Engineer: The site on Cas2, a CRISPR-associated endonuclease from Micromonosporaceae, mixes acidic and nonpolar helix residues with a strand and a glycine-rich loop. How does a nanobody cover the greasy parts while satisfying the charges and backbone groups beside them?

The target is: MQPSWWTVTFDLPDDRDRRQLTTLLRRHGVRVLYSVFTIHIGDAHLDRLLAASAERFTGGGHLLALPSCPDCETAGYGVPLEVLPEQGWAGW

The starting nanobody is: QVQLQESGGGLVQAGGSLRLSCAASGRTFNINKMGWYRQAPGKERELVATITSGGSTKYADSVRGRFTIARDNAKNTVYLQMNSLNPEDTAVYYCNANNLDRRIRYLGIYWGQGTQVTVSS

In silico complex, binder last:
């Protein structure tokens, strides 16, 4: 199945776990907010990433990945931490 | 959102048995996998056994044949029956549970506080 865009957010209390997760996510996309990434990844690959996280992150926590609408405009206050290469941004 | 409470640890002589329990409470829907891990002083946390909601089990080679994992889905409780214990089994045993909702790709990772198992010679 071809890659699609996902919005990934997380709440991981352990510093090492957060660094490991963000290193993985940067391979597939960009950080929009401190705990929010937009990534381009296939469904099966995302499922493998989540399964690996379940085994690795000894501090516990939560991850959520929501499918992004490819034709939708993202809105927010301010500017994202990194430029989104294929999606619009509407800031104020 | 999920709390895990271990019980059943303690001191036991080599060759003896213990049964660990771990009860999950809170929002326990979609708990796909529960299991036990252990950590001895100076060592990394290692898998002991896991069980899925469908009953599929996995064991570390070092405990196969001696330990049995079981799950009561109605009580959201996992058990570890530990037989033929030896001093090498001495460790803190941690309960683990994972919530996964595949429709929105949600993953919750939960650990208990741990229960000490000490096997004396």
């Amino acid at each position: 199945m071809q890659p699609s865009w996902w919005t990934v957010t997380f709440d991981l209390p352990d510093d090492r776990d957060r660094r490991q997760l963000t290193t993985l996510l940067r391979r597939h996309g960009v950080r929009v907010l401190y705990s929010v990434f937009t990534i381009h990844i296939g469904d099966a690959h995302l499922d493998r990433l989540l399964a690996a996280s379940a085994e690795r992150f000894t501090g516990g926590g939560h991850l959520l990945a929501l499918p992004s609408c490819p034709d939708c405009e993202t809105a927010g206050y301010g500017v994202p931490l990194e430029v989104l290469p294929e999606q619009g941004w509407a800031g104020w | 959102q999920v709390q895990l409470q271990e019980s059943g640890g303690g001191l036991v002589q080599a060759g003896g048995s213990l049964r660990l329990s771990c009860a999950a409470s809170g929002r326990t829907f979609n708990i796909n996998k529960m299991g036990w891990y252990r950590q001895a002083p100076g060592k990394e946390r290692e898998l002991v056994a896991t069980i899925t909601s469908g009953g599929s089990t996995k064991y570390a080679d070092s405990v196969r044949g001696r330990f049995t994992i079981a799950r009561d889905n109605a009580k959201n409780t996992v058990y570890l029956q530990m037989n033929s214990l030896n001093p090498e089994d001495t460790a803190v045993y941690y309960c683990n549970a994972n919530n996964l909702d595949r429709r929105i790709r949600y993953l919750g990772i939960y650990w208990g506080q741990g229960t000490q198992v000490t096997v004396s010679s």

Analyst: Every structure and binding effect here is a computed guess, presumably reasonable, rather than a measurement. Numbering is sequential along each chain, not by antibody convention.

At the start, the binder's CDR3 residues Arg105, Leu107 and Ile109 form backbone hydrogen bonds with target Ala65, Leu63 and Gly61, much like a neighboring strand. Arg105 also makes salt bridges to target Asp43 and Asp47, while the binder's framework Arg45 and Trp111 rest against target Thr58.

Engineer: What does Y110L, in CDR3, do?

Analyst: It is predicted to weaken binding. The binder's Tyr110 lies against target His62, whereas the leucine mutant cannot be placed reliably. A flat ring may suit the histidine better than a branched chain.

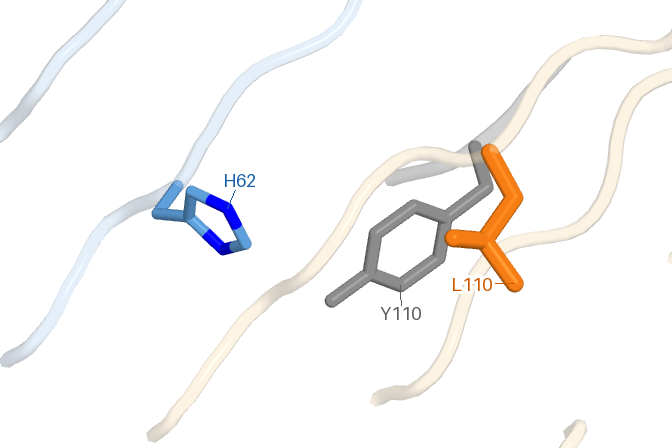
Y110L beside target His62, with the old side chain gray, the new one orange and the target blue. These views use one predicted model apiece and draw its polar contacts as dashes; the discussion ignores those that don't recur across predictions.

Engineer: And Y106R, in the same loop?

Analyst: This mutant is predicted to bind worse than the start. Binder Tyr106 hydrogen-bonds to target His62 and touches Leu64. Arginine leaves the pose uncertain; it can donate hydrogen bonds, but perhaps cannot reproduce the ring's fit.

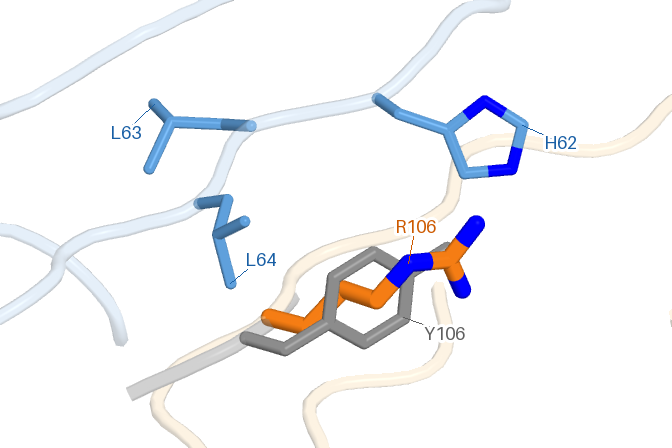
Y106R with target His62, Leu63 and Leu64.

Engineer: What about L107R?

Analyst: It is predicted to impair binding severely. Binder Leu107 sits among target Leu50, Ser53, Ala54 and Leu63, where helix meets strand. No dependable arrangement emerges for arginine, plausibly because burying a charge in this mostly nonpolar patch is costly.

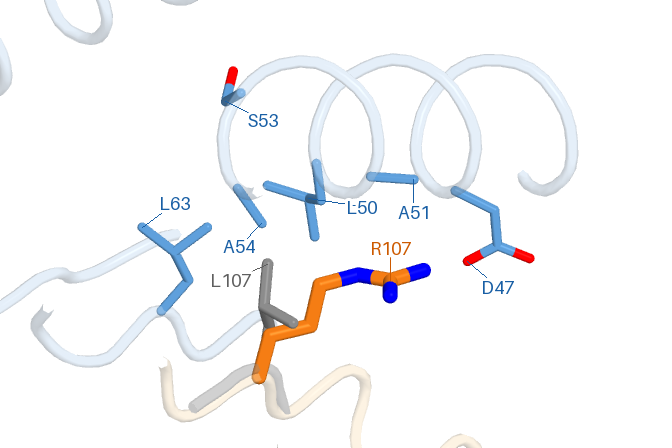
L107R with target residues including Leu50, Ser53, Ala54 and Leu63.

Engineer: How does Y106M+L107K+Y110M fare?

Analyst: It is predicted to bind far worse, and its placement is unresolved. It removes both binder tyrosines that meet target His62 and puts a charge where leucine meets target Leu50. Any of these mutations could contribute.

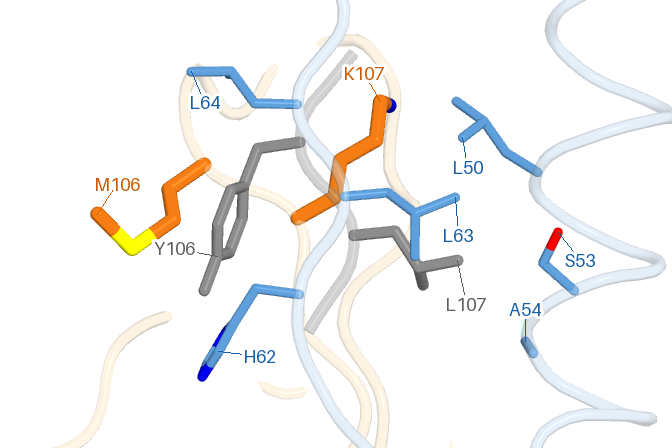
L107K and Y106M laid onto the earlier pose, near target Leu50, Ala54, His62 and Leu64.

Engineer: And I104Y+R105W+Y106M?

Analyst: Together they are predicted to weaken binding greatly. Binder Ile104 only grazes target Leu64, Ala65 and Leu66, but Arg105 lies against target Trp6 and Leu50 while pairing with the aspartates. Tryptophan lacks that charge, and methionine lacks Tyr106's hydroxyl. Without a trustworthy pose, these remain possible causes.

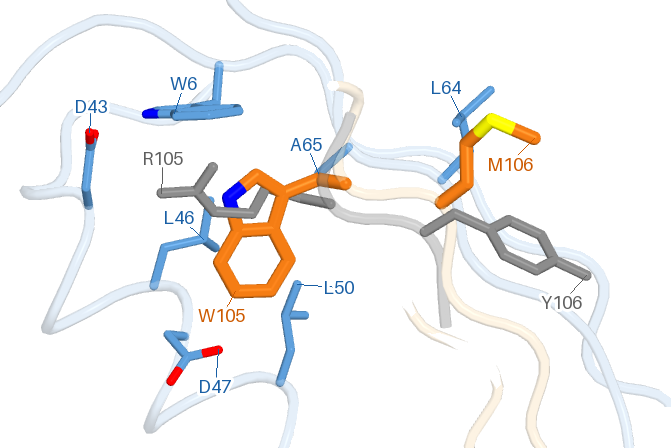
R105W and Y106M with target Trp6, Asp43, Asp47, Leu50 and Leu64.

Engineer: What happens with L107F?

Analyst: Predicted binding is about unchanged, so the start remains the running best. Phenylalanine keeps leucine's contacts, including the backbone bond to target Leu63, suggesting that the patch tolerates a larger nonpolar group. Binder Lys33 gains a salt bridge to target Glu55, and binder Trp111 a hydrogen bond to target Thr58, without evident net benefit.

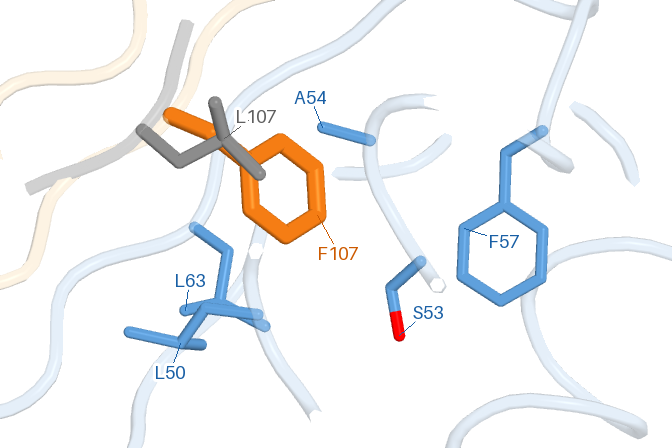
L107F among target Leu50, Ser53, Ala54, Phe57 and Leu63.

Engineer: What about N32I, in CDR1?

Analyst: It is predicted to improve binding and becomes the running best. Binder Asn32 has no lasting contact, whereas isoleucine settles against target Ala54 and Glu55. Binder Asn98 and Trp111 also gain hydrogen bonds to the backbone of target Phe57 and Thr58, respectively. Nonpolar contact at the helix end may steady this whole region.

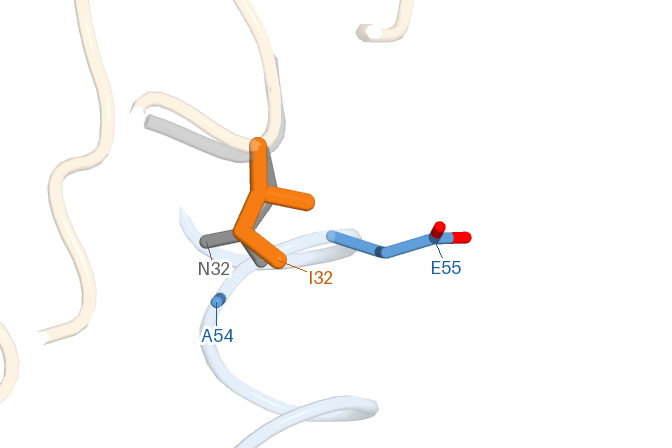
N32I near target Ala54 and Glu55, with the old binder laid onto the new pose.

Engineer: From there, what does I32R+N98Y+Y106W do?

Analyst: That mutant is predicted to bind much worse, with no clear docking arrangement. It gives up the new isoleucine, Tyr106's hydroxyl, and the small CDR3 amide of Asn98, which bonds to the backbone of target Ala54 and Phe57. The larger replacements might crowd the interface, but their effects cannot be separated.

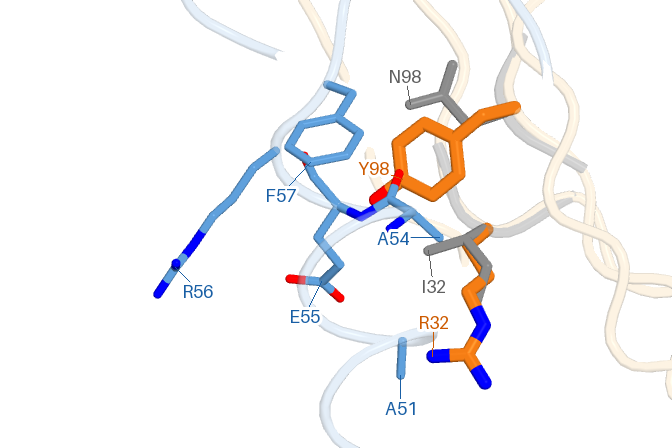
N98Y and I32R laid onto the earlier pose, near target Ala54, Glu55 and Phe57.

Engineer: And N96Y+Y106K+Y110I, all in CDR3?

Analyst: The combination is predicted to impair binding greatly. Binder Asn96 only brushes target Thr58, while both replaced tyrosines contact target His62. The new geometry is uncertain, though losing those rings is a likely burden given the earlier single mutants.

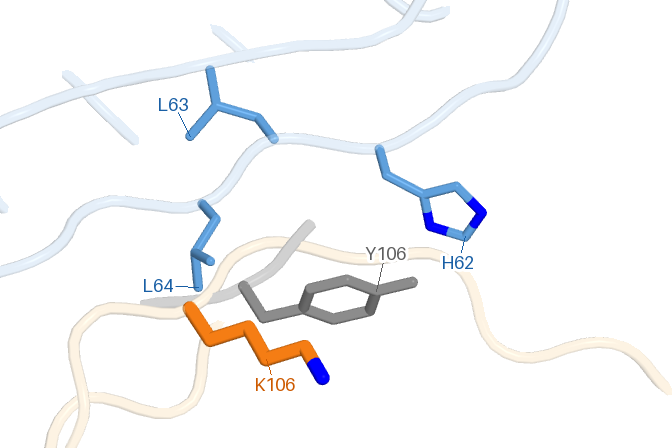
Y106K with target His62, Leu63 and Leu64.

Engineer: How about K33R+R102Y?

Analyst: This pair is predicted to strengthen binding, and both join Ile32 in the running best. In CDR1, Arg33 keeps lysine's contact with target Glu55 and the hydrogen bond to its backbone. In CDR3, Arg102 hardly reaches target Ala51, whereas tyrosine rests against target Asp47. That added contact may help, but neither mutation is isolated here.

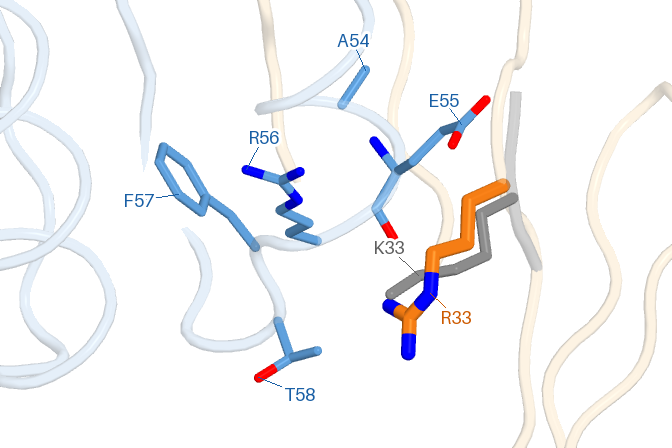
K33R with target Ala54, Glu55, Arg56, Phe57 and Thr58.

Engineer: What comes of I32P+N96S+Y102N?

Analyst: It is predicted to bind worse. Binder Pro32 retains target Ala54 but loses Glu55, Ser96 loses a faint touch on target Thr58, and Asn102 no longer reaches target Asp47. Binder Trp111 picks up target Gly59, apparently too little to offset the thinner coverage of the helix.

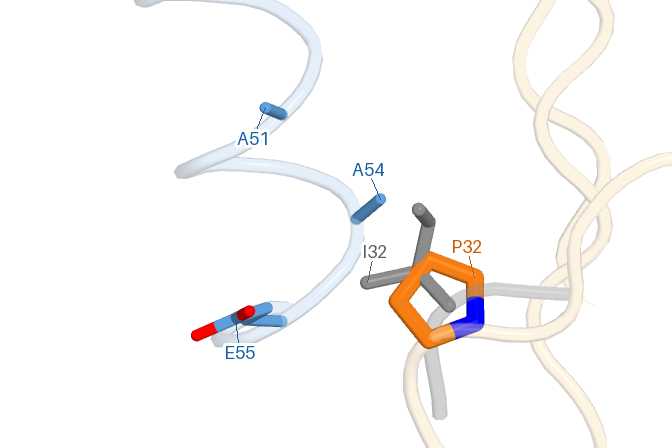
I32P with target Ala51, Ala54 and Glu55.

Engineer: And L100T, in CDR3?

Analyst: This mutation is predicted to weaken binding sharply. Binder Leu100 covers target Leu50, Ala51 and Ala54, and with threonine no convincing complex emerges. A shorter, more polar side chain probably cannot cover that nonpolar helix face.

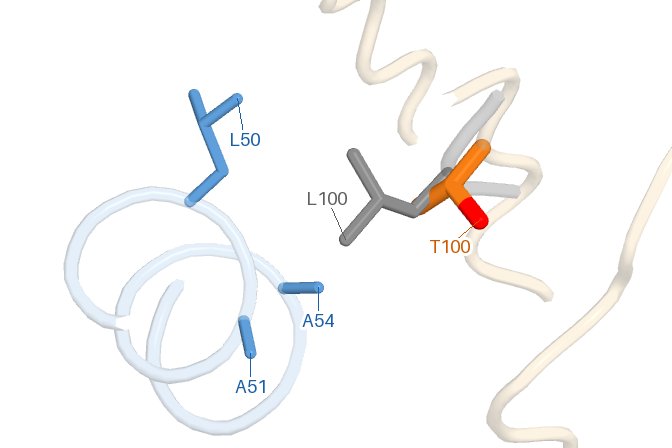
L100T with target Leu50, Ala51 and Ala54.

Engineer: What does N96R+N98S+Y106E give?

Analyst: A mutant predicted to bind far worse, with its position in doubt. Serine may be too short for binder Asn98's bonds to the target backbone, glutamate replaces a ring lying against target His62 and Leu64, and arginine adds bulk near target Thr58. No single culprit can be named.

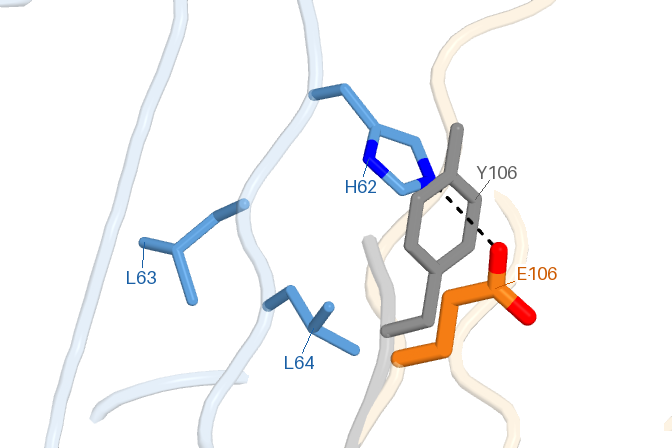
Y106E with target His62, Leu63 and Leu64.

Engineer: What about G108E?

Analyst: It is predicted to impair binding heavily. Binder Gly108 skims target Gly61 and His62, while glutamate makes fuller contact with His62, so the contacts do not explain the loss. Perhaps glycine permits a CDR3 shape that suits its backbone-bonded neighbors.

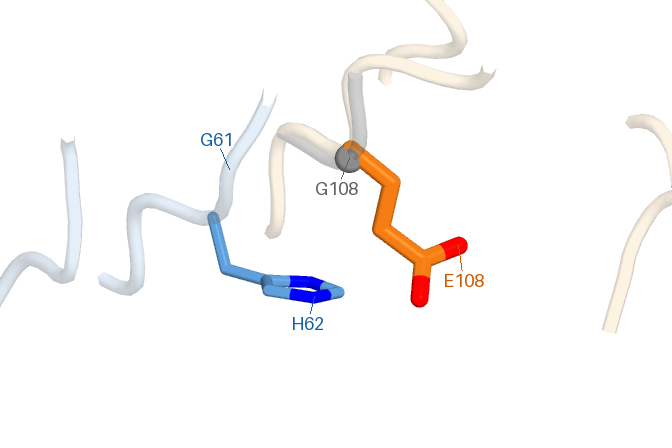
G108E beside target Gly61 and His62.

Engineer: And N98P+Y106W?

Analyst: The pair is predicted to bind much worse and yields no reliable pose. Proline cannot donate the hydrogen bonds that binder Asn98 offers target Ala54 and Phe57, and tryptophan may fit target His62 and Leu64 less well than tyrosine. Either could matter.

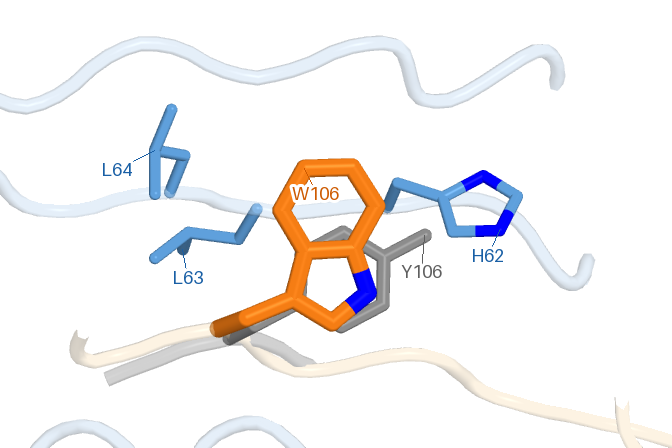
Y106W with target His62, Leu63 and Leu64.

Engineer: How does F29S+K58N+R105K compare?

Analyst: It is predicted to bind far better, and all three mutations enter the running best. Binder Lys105 keeps arginine's contacts with target Trp6, Leu46, Leu50 and Ala65. It forms salt bridges with both target Asp43 and Asp47, whereas arginine in the preceding design reaches only Asp47. That may explain the gain, but binder positions 29 in CDR1 and 58 in CDR2, though lacking steady target contact before or after, could act indirectly.

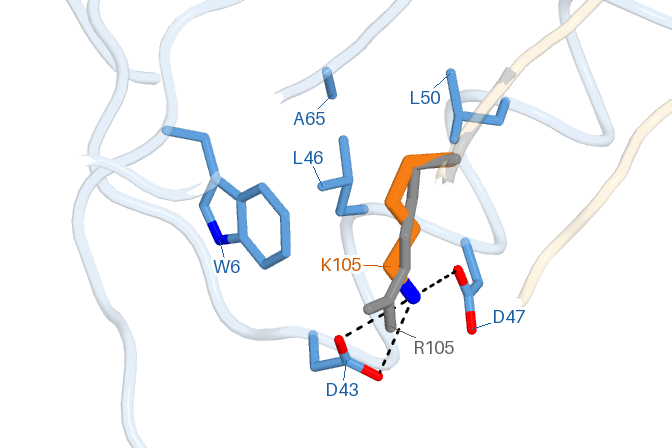
R105K with target Trp6, Asp43, Leu46, Asp47, Leu50 and Ala65.

Engineer: What does Y102K do?

Analyst: It is predicted to weaken binding. Like tyrosine, the binder's lysine lies against target Asp47, but no salt bridge appears despite their opposite charges. A broad, rigid ring may simply cover this spot better.

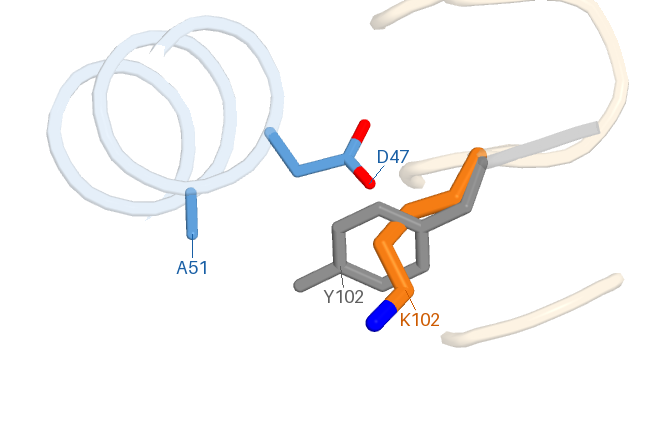
Y102K with target Asp47 and Ala51.

Engineer: And Y102F+I109A?

Analyst: These are predicted to impair binding greatly. Binder Phe102 still meets target Asp47. Ala109 keeps the backbone bond to target Gly61 and contact with Gly60, but loses isoleucine's reach to target Phe57 and Thr58. Binder Trp111 also lets go of Thr58, although binder Leu107 gains Phe57. The shortened side chain seems the likelier cause, without being isolated.

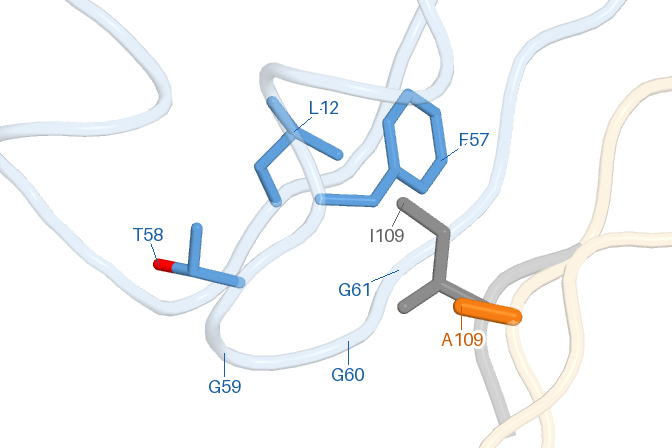
I109A with target Leu12 and the loop from Phe57 to Gly61.

Engineer: What about I32Q?

Analyst: It is predicted to bind far worse. Glutamine loses isoleucine's hold on target Ala54 and Glu55. Binder Arg33 trades hydrogen bonds to the backbone of target Glu55 and Phe57 for bonding to Ala54, and binder Asn98 loses its bond to Phe57. This suggests that isoleucine helps position its polar neighbors.

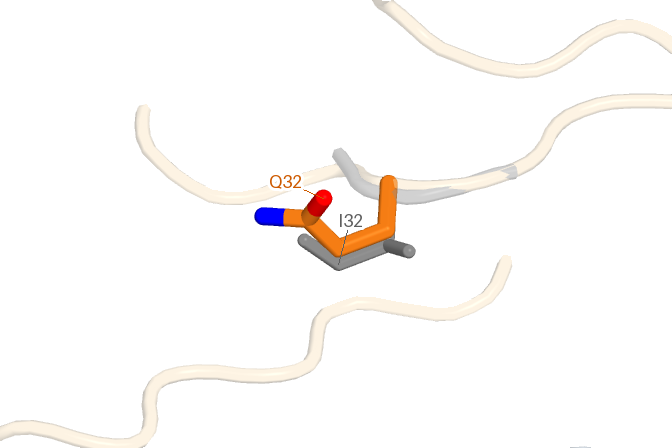
I32Q with the old binder laid onto the new pose and no target residue near enough to draw.

Engineer: Which design is best overall?

Analyst: The one carrying F29S+N32I+K33R+K58N+R102Y+R105K, which is predicted to bind far better than the start and has a confidently modelled interface.

Its sequence is: QVQLQESGGGLVQAGGSLRLSCAASGRTSNIIRMGWYRQAPGKERELVATITSGGSTNYADSVRGRFTIARDNAKNTVYLQMNSLNPEDTAVYYCNANNLDYRIKYLGIYWGQGTQVTVSS

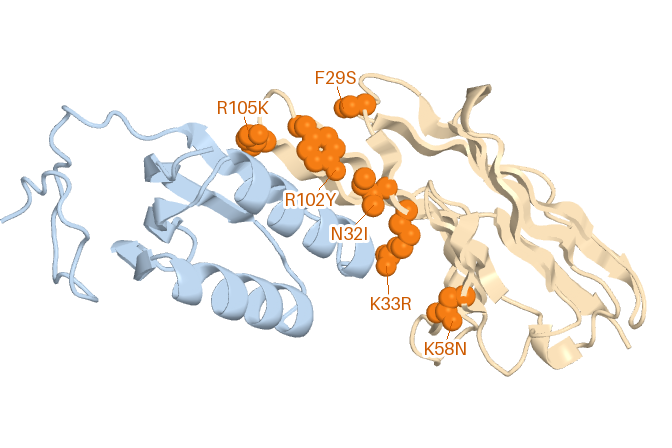
The final complex, with the target pale blue, the binder pale orange and side chains that differ from the start as orange spheres.

Engineer: So what does this target want from a binder?

Analyst: The predictions favor a CDR3 whose backbone pairs with target Ala65, Leu63 and Gly61 through binder positions 105, 107 and 109. Position 105 suits a long, positive side chain, lysine in the best design, that crosses nonpolar surface to reach target Asp43 and Asp47. On the binder, 107 suits leucine or phenylalanine, 109 suits isoleucine against the target loop, and 108 is best left as glycine. Tyrosines at 106 and 110 are favored around target His62.

Along the target helix, the predictions favor nonpolar binder residues Ile32 and Leu100, with a ring at 102. Binder Arg33, Asn98 and Trp111 supply hydrogen bonds to the target backbone where helix turns into loop.

They argue against a positive charge at binder position 107, polar replacements at 32 or 100, glutamate at 108, giving up the tyrosines beside target His62, and probably shrinking 109. Nor is a nearby target acid reason enough to add a positive charge, as lysine at 102 illustrates.